# Mutating a nanobody against Gp29

Target, Gp29: MKTLKDLRNDYNLTQEELAKLFEVSSRTIQNMEKDSSNIKDSLLSKYIVAFNVKYDEIFLGNEYENNVFSDEKKQSIIESFKQLQKV

Starting nanobody, numbered sequentially along the chain: QLQLVESGGGLVQAGGSMRLSCAASGFIDNYLVGWHRQAPGKQRELVAKILGEFTNYDDSVKGRFTISRDNTKNTVYLQMNSLKVEDTAVYYCAALPLGSSGGSYYWGQGTQVTVSS

All structures and outcomes here were computed, and none was measured in an experiment.

## Design 1

The starting nanobody, the first template, received glutamate in place of Asn56 in CDR2 and serine in place of Leu98 in CDR3. It had no reliable placement on Gp29, so neither old residue had assignable contacts. The design scored below the template. Its placement was also uncertain, leaving no structural explanation.

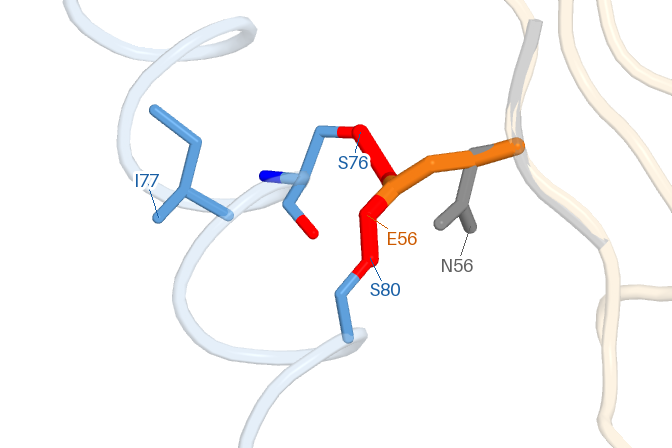
Glutamate (orange) in place of Asn56 (gray), with target Ser76, Ile77 and Ser80 (blue) and the old binder overlaid on the new pose. Throughout, dashed lines are the polar contacts of just the one model drawn; the description keeps to bonds found in a majority of the models.

## Design 2

Serine in place of Leu98 was tested alone, again without known contacts for the leucine. Predicted affinity rose sharply, and this design became the template. The nanobody now took a definite position, with Ser98 against target Tyr11. A small polar residue probably fitted where leucine could not. Design 1 differed only by Glu56, which had evidently cancelled the benefit.

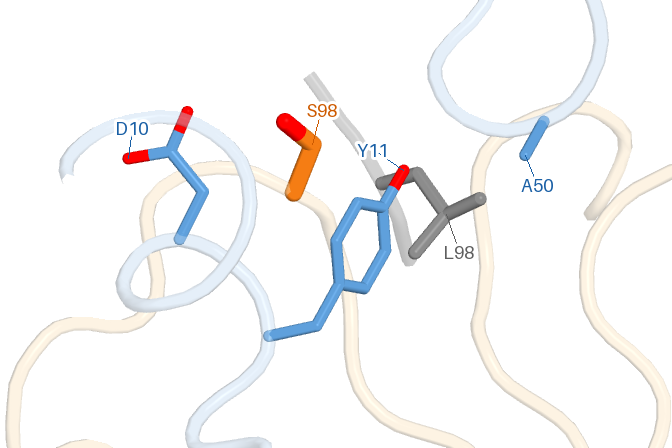
Serine in place of Leu98, with target Asp10, Tyr11 and Ala50.

## Design 3

Isoleucine went in place of Leu51, a CDR2 residue lying against target Tyr11, Ala50 and Phe51. The score was essentially unchanged, and the template was kept. Ile51 retained those contacts and added target Leu21, suggesting that either isomer could fill this hydrophobic patch.

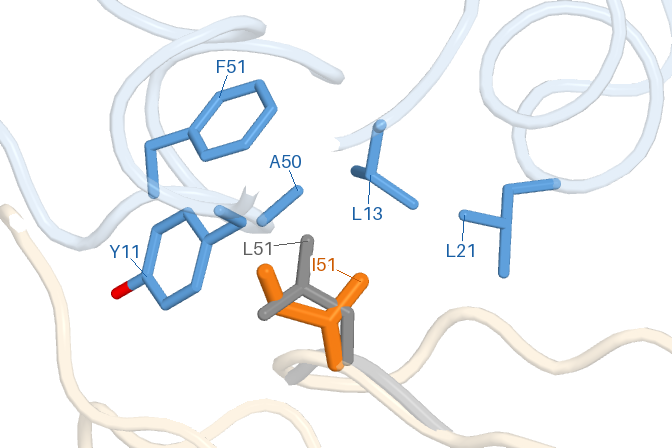
Isoleucine in place of Leu51, with target Tyr11, Leu21, Ala50 and Phe51.

## Design 4

This design combined methionine in place of Gly52, tyrosine in place of Phe54 and isoleucine in place of Ser98. In CDR2, Gly52 had grazed target Ala50, while Phe54 nestled among target Leu21, Phe22, Lys46, Val49 and Ala50. Ser98 had met target Tyr11.

The design scored far below the template and could not be placed reliably. A hydroxyl in the largely nonpolar site of Phe54, or added bulk at 52 or 98, might have been responsible, but the effects were not separable.

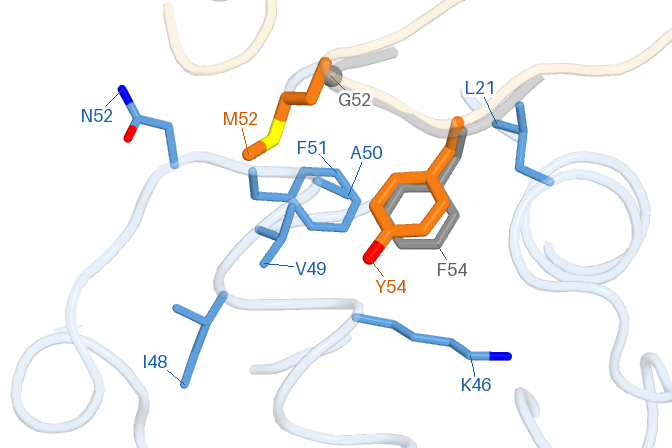
Tyrosine in place of Phe54 and methionine in place of Gly52, overlaid on the earlier pose with target Leu21, Lys46, Val49 and Ala50.

## Design 5

Tryptophan was put in place of Leu51, which touched target Tyr11, Ala50 and Phe51. Predicted affinity fell steeply, and no dependable pose remained. Since isoleucine had been tolerated, the patch probably had room for a medium aliphatic side chain but not an indole ring.

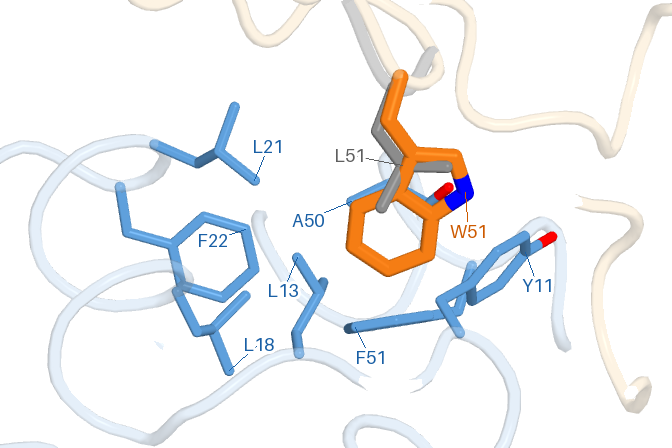
Tryptophan in place of Leu51, overlaid on the earlier pose with target Tyr11, Leu21, Ala50 and Phe51.

## Design 6

CDR3 received glycine in place of Pro97 and leucine in place of Ser98. Pro97 had brushed target Asp10 and Tyr11, and Ser98 had rested on that tyrosine. The result was far inferior by the score, with an unresolved pose. This fitted the starting nanobody's difficulty with Leu98, although glycine may also have loosened the loop.

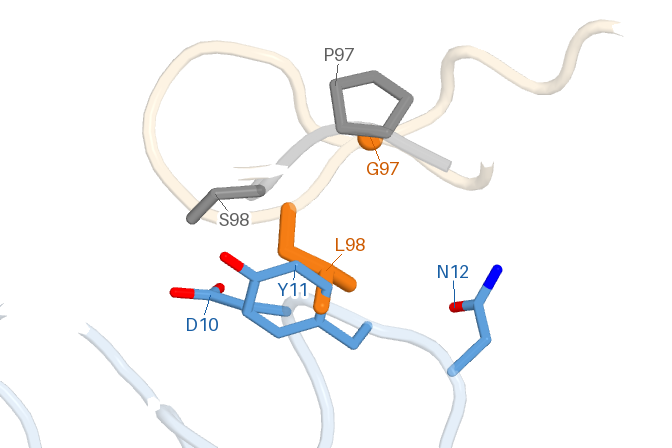
Leucine in place of Ser98 and glycine in place of Pro97, overlaid on the earlier pose with target Asp10, Tyr11 and Asn12.

## Design 7

The mutation was aspartate in place of Ser98, the neighbor of target Tyr11. Predicted affinity fell. Asp98 formed a salt bridge with target Lys2 but sat near the negative charge of target Asp10, and binder Ser100 lost its hydrogen bonds to target Asp10 and Asn12. Repulsion and a disturbed loop probably outweighed the new ion pair.

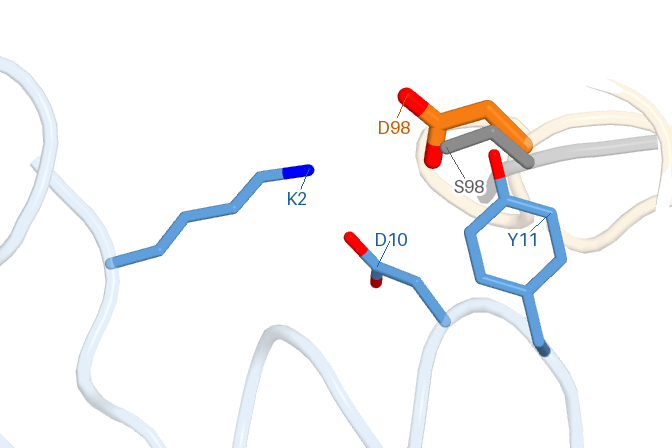
Aspartate in place of Ser98, with target Lys2, Asp10 and Tyr11.

## Design 8

In CDR1, isoleucine went in place of Leu32, which leaned on target Tyr11 and Leu13. This design scored far below the template and lacked a trustworthy pose. The isomers are similarly hydrophobic, so branching close to the backbone may have spoiled a tight fit.

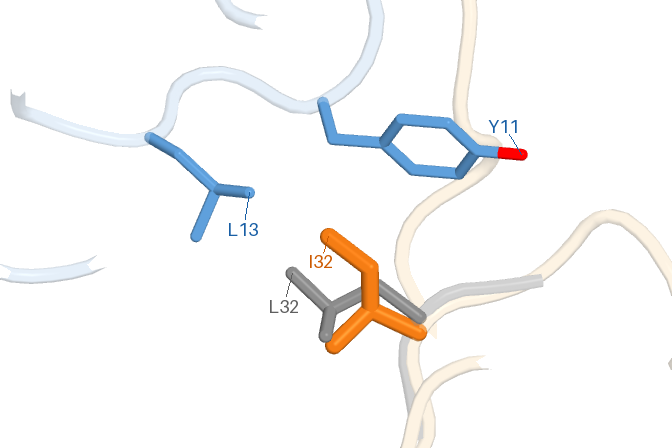
Isoleucine in place of Leu32, overlaid on the earlier pose with target Tyr11 and Leu13.

## Design 9

Valine in place of Lys49 in CDR2 was paired with asparagine in place of Ser100 in CDR3. Lys49 had made a salt bridge to target Glu17 and touched target Leu21, while the Ser100 backbone hydrogen-bonded to target Asp10 and Asn12. Predicted affinity fell a long way, and the placement became uncertain. Removing the salt bridge was a plausible cause, though Asn100 could have contributed.

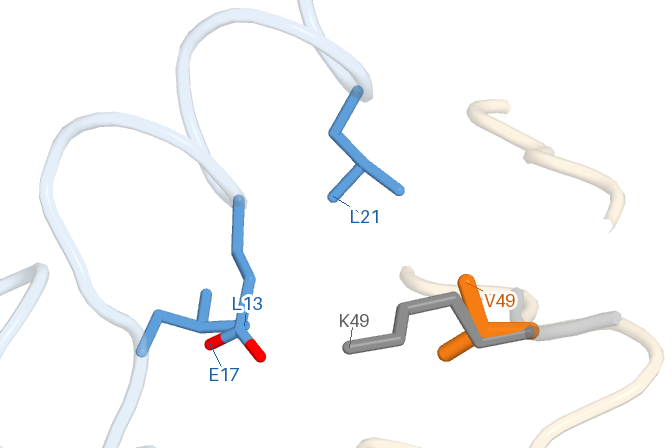
Valine in place of Lys49, with target Leu13, Glu17 and Leu21.

## Design 10

Valine was introduced in place of Tyr105, a CDR3 residue without persistent target contacts. By the score, the design was far inferior. It had no reliable pose, which direct contacts did not explain. The tyrosine may have supported the shape of the loop.

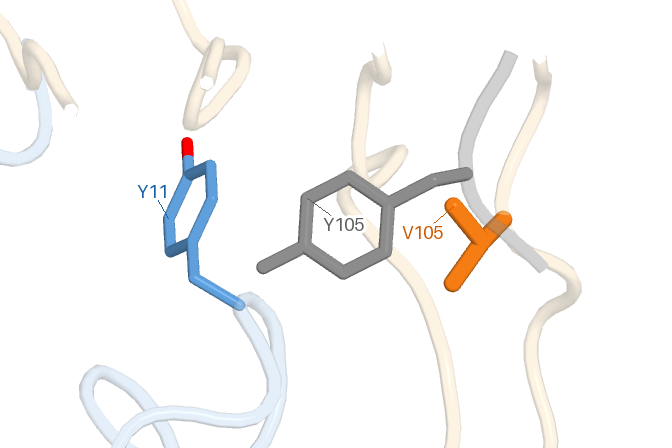
Valine in place of Tyr105, with target Tyr11.

## Design 11

This design carried asparagine in place of Gly52, threonine in place of Leu96 and proline in place of Ser101. Gly52 had just reached target Ala50. In CDR3, Leu96 had lain against target Tyr11 and Asn12, and Ser101 had skimmed target Asn9, Asp10 and Asn12.

The design scored above the template and replaced it. Binder Asn52 hydrogen-bonded to the backbone of target Val49 and Ala50. Thr96 only grazed target Tyr11, Pro101 made no lasting contact, and Ser100 lost its bond to target Asn12. The new hydrogen bonds may have outweighed these losses, but no mutation was tested alone.

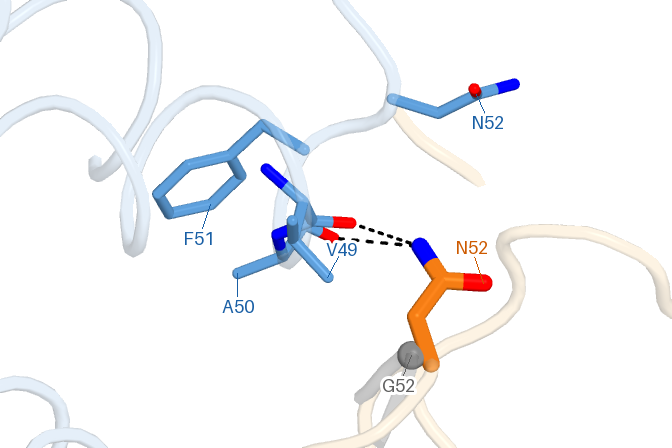
Asparagine in place of Gly52, with target Val49, Ala50, Phe51 and Asn52.

## Design 12

The binder received glycine in place of Asn52, aspartate in place of Pro97 and leucine in place of Ser98. Asn52 had bonded to the target backbone at Val49 and Ala50, Pro97 had lightly touched target Asp10 and Tyr11, and Ser98 had adjoined that tyrosine.

Predicted affinity fell sharply, leaving no clear pose. Lost hydrogen bonds, an acid near target Asp10 and the return of Leu98 were all possible causes.

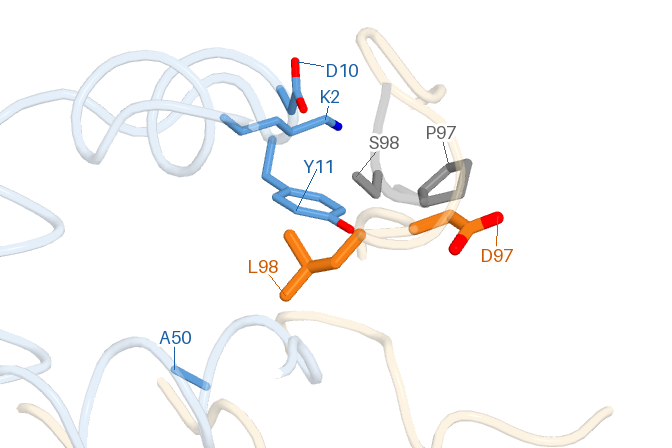
Leucine in place of Ser98 and aspartate in place of Pro97, with target Lys2, Asp10, Tyr11 and Ala50.

## Design 13

Leucine went in place of Asn56, which contacted target Lys20 and Leu21. The design was superior by the score and became the template. Leu56 kept both contacts and reached target Glu17, although binder Lys49 left target Leu21 and binder Asn52 lost its bond to target Val49.

Leucine probably covered Leu21 and the carbon stems of the charged target residues better. The nearness of Glu17 also suggested charge repulsion as the trouble with Glu56 in design 1.

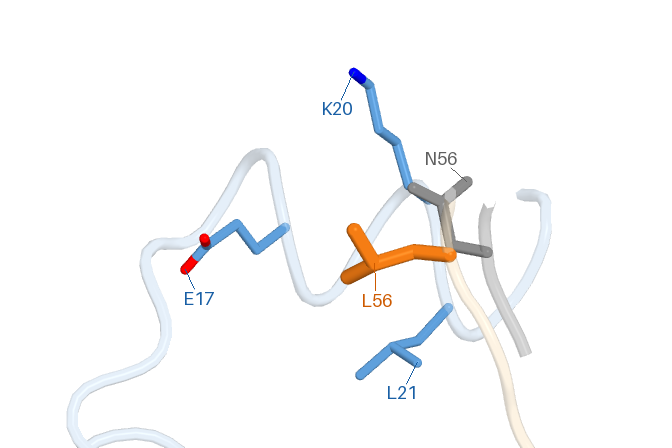
Leucine in place of Asn56, with target Glu17, Lys20 and Leu21.

## Design 14

Threonine was tried in place of Ile28, a CDR1 residue with no consistent hold on the target. The design scored about level with the template and was not adopted. Thr28 likewise made no stable contact. Binder Asn30 exchanged some hydrogen bonds for others, and binder Asn52 regained its bond to target Val49, without evident net benefit.

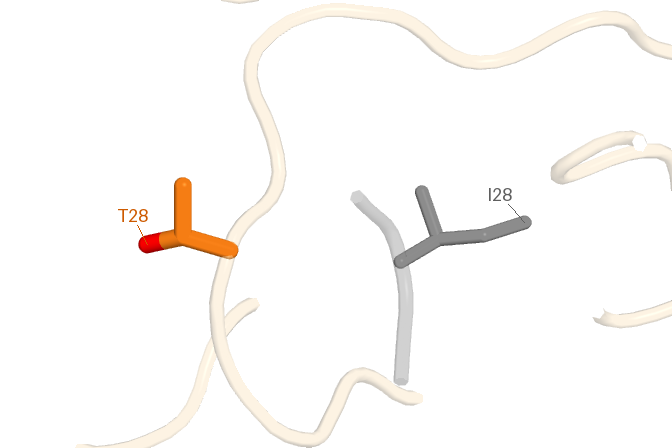
Threonine in place of Ile28, with the old binder overlaid on the new pose and no target residue close enough to draw.

## Design 15

Isoleucine in place of Glu53 in CDR2 accompanied leucine in place of Thr96. In the template, Glu53 rested on target Val49 and Thr96 on target Tyr11. Predicted affinity rose, and both mutations were carried forward.

Ile53 stayed on Val49, while the restored Leu96 reached target Asn12 as well as Tyr11. Binder Asn52 settled against Val49 and moved its hydrogen bond from the backbone of target Ala50 to that of Val49. A nonpolar partner for the valine, fuller coverage around the tyrosine, or both could have explained the gain.

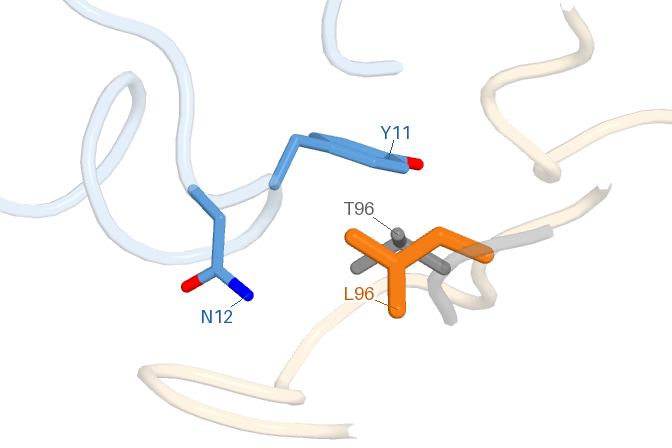
Leucine in place of Thr96, with target Tyr11 and Asn12.

## Design 16

Asparagine went in place of Leu56, which spanned target Glu17, Lys20 and Leu21. The design scored below the template. Asn56 touched only Lys20, supporting the inference from design 13 that this stretch of helix preferred a hydrophobic partner.

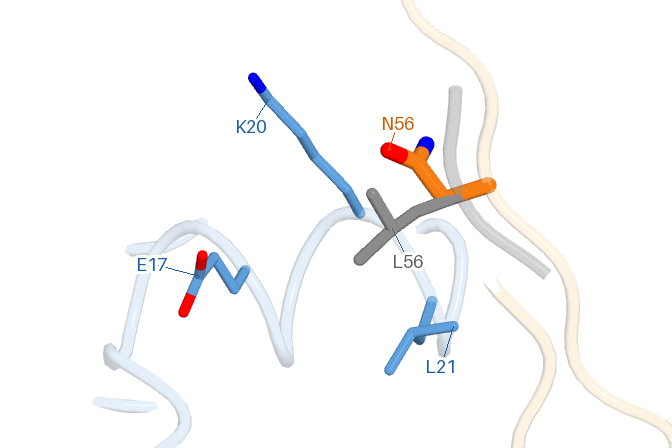
Asparagine in place of Leu56, with target Glu17, Lys20 and Leu21.

## Design 17

CDR2 received glutamate in place of Tyr57, which made only glancing contact with target Lys20. Predicted affinity held about steady, and the template stayed. Glu57 had no lasting target contact, consistent with a peripheral position.

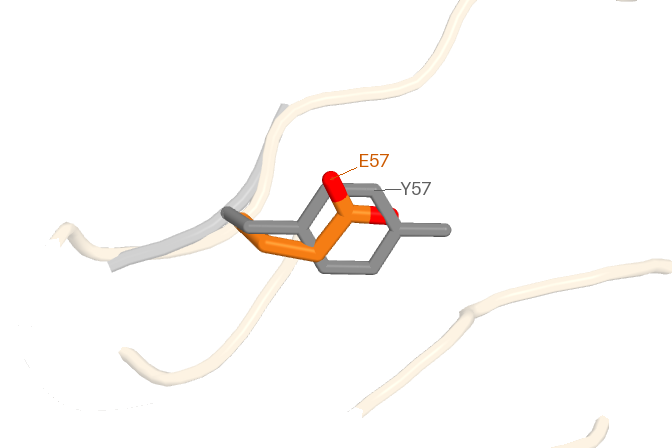
Glutamate in place of Tyr57, with no target residue close enough to draw.

## What Gp29 wants from a binder

Design 15 was the best overall, scoring far above the start with a confidently predicted interface. It differed from the starting nanobody by Asn52, Ile53, Leu56, Ser98 and Pro101.

Final sequence: QLQLVESGGGLVQAGGSMRLSCAASGFIDNYLVGWHRQAPGKQRELVAKILNIFTLYDDSVKGRFTISRDNTKNTVYLQMNSLKVEDTAVYYCAALPSGSPGGSYYWGQGTQVTVSS

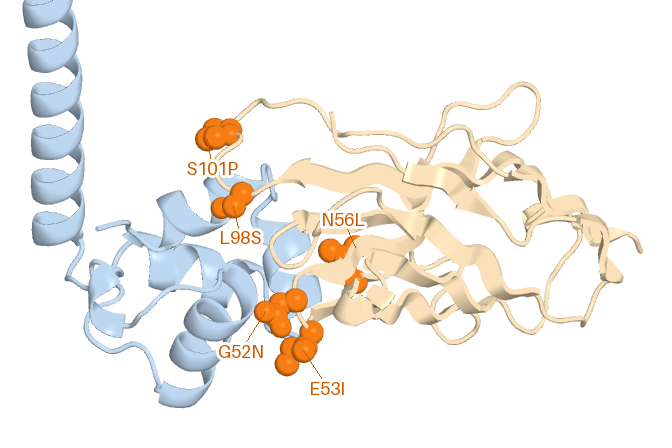
The final complex, with the target pale blue, the binder pale orange and side chains that differ from the start as orange spheres.

The predictions favored hydrophobic coverage of the target's helices. Binder Leu32, Leu51 and Leu96 gathered around target Tyr11, with isoleucine also acceptable at 51. Binder Phe54 lay among target Leu21, Phe22, Lys46, Val49 and Ala50, while Ile53 met target Val49 and Leu56 covered target Glu17, Lys20 and Leu21. The clearest single gains came from a small, neutral serine at 98 and leucine at 56.

Polar contacts bordered this core in the favored model. Binder Lys49 paired with target Glu17, binder Asn52 bonded to the backbone of target Val49, and binder Asn30 bonded to target Tyr11 and Asn52. The CDR3 backbone held target Asp10 through Gly99 and Ser100, and target Asn12 through Gly102.

The predictions disfavored leucine or aspartate at binder position 98, glutamate at 56, tryptophan at 51 and isoleucine at 32. Positions 28 and 57 tolerated the mutations tried, but the scores strongly favored Tyr105 over valine, so a residue without steady target contacts was not necessarily free to change.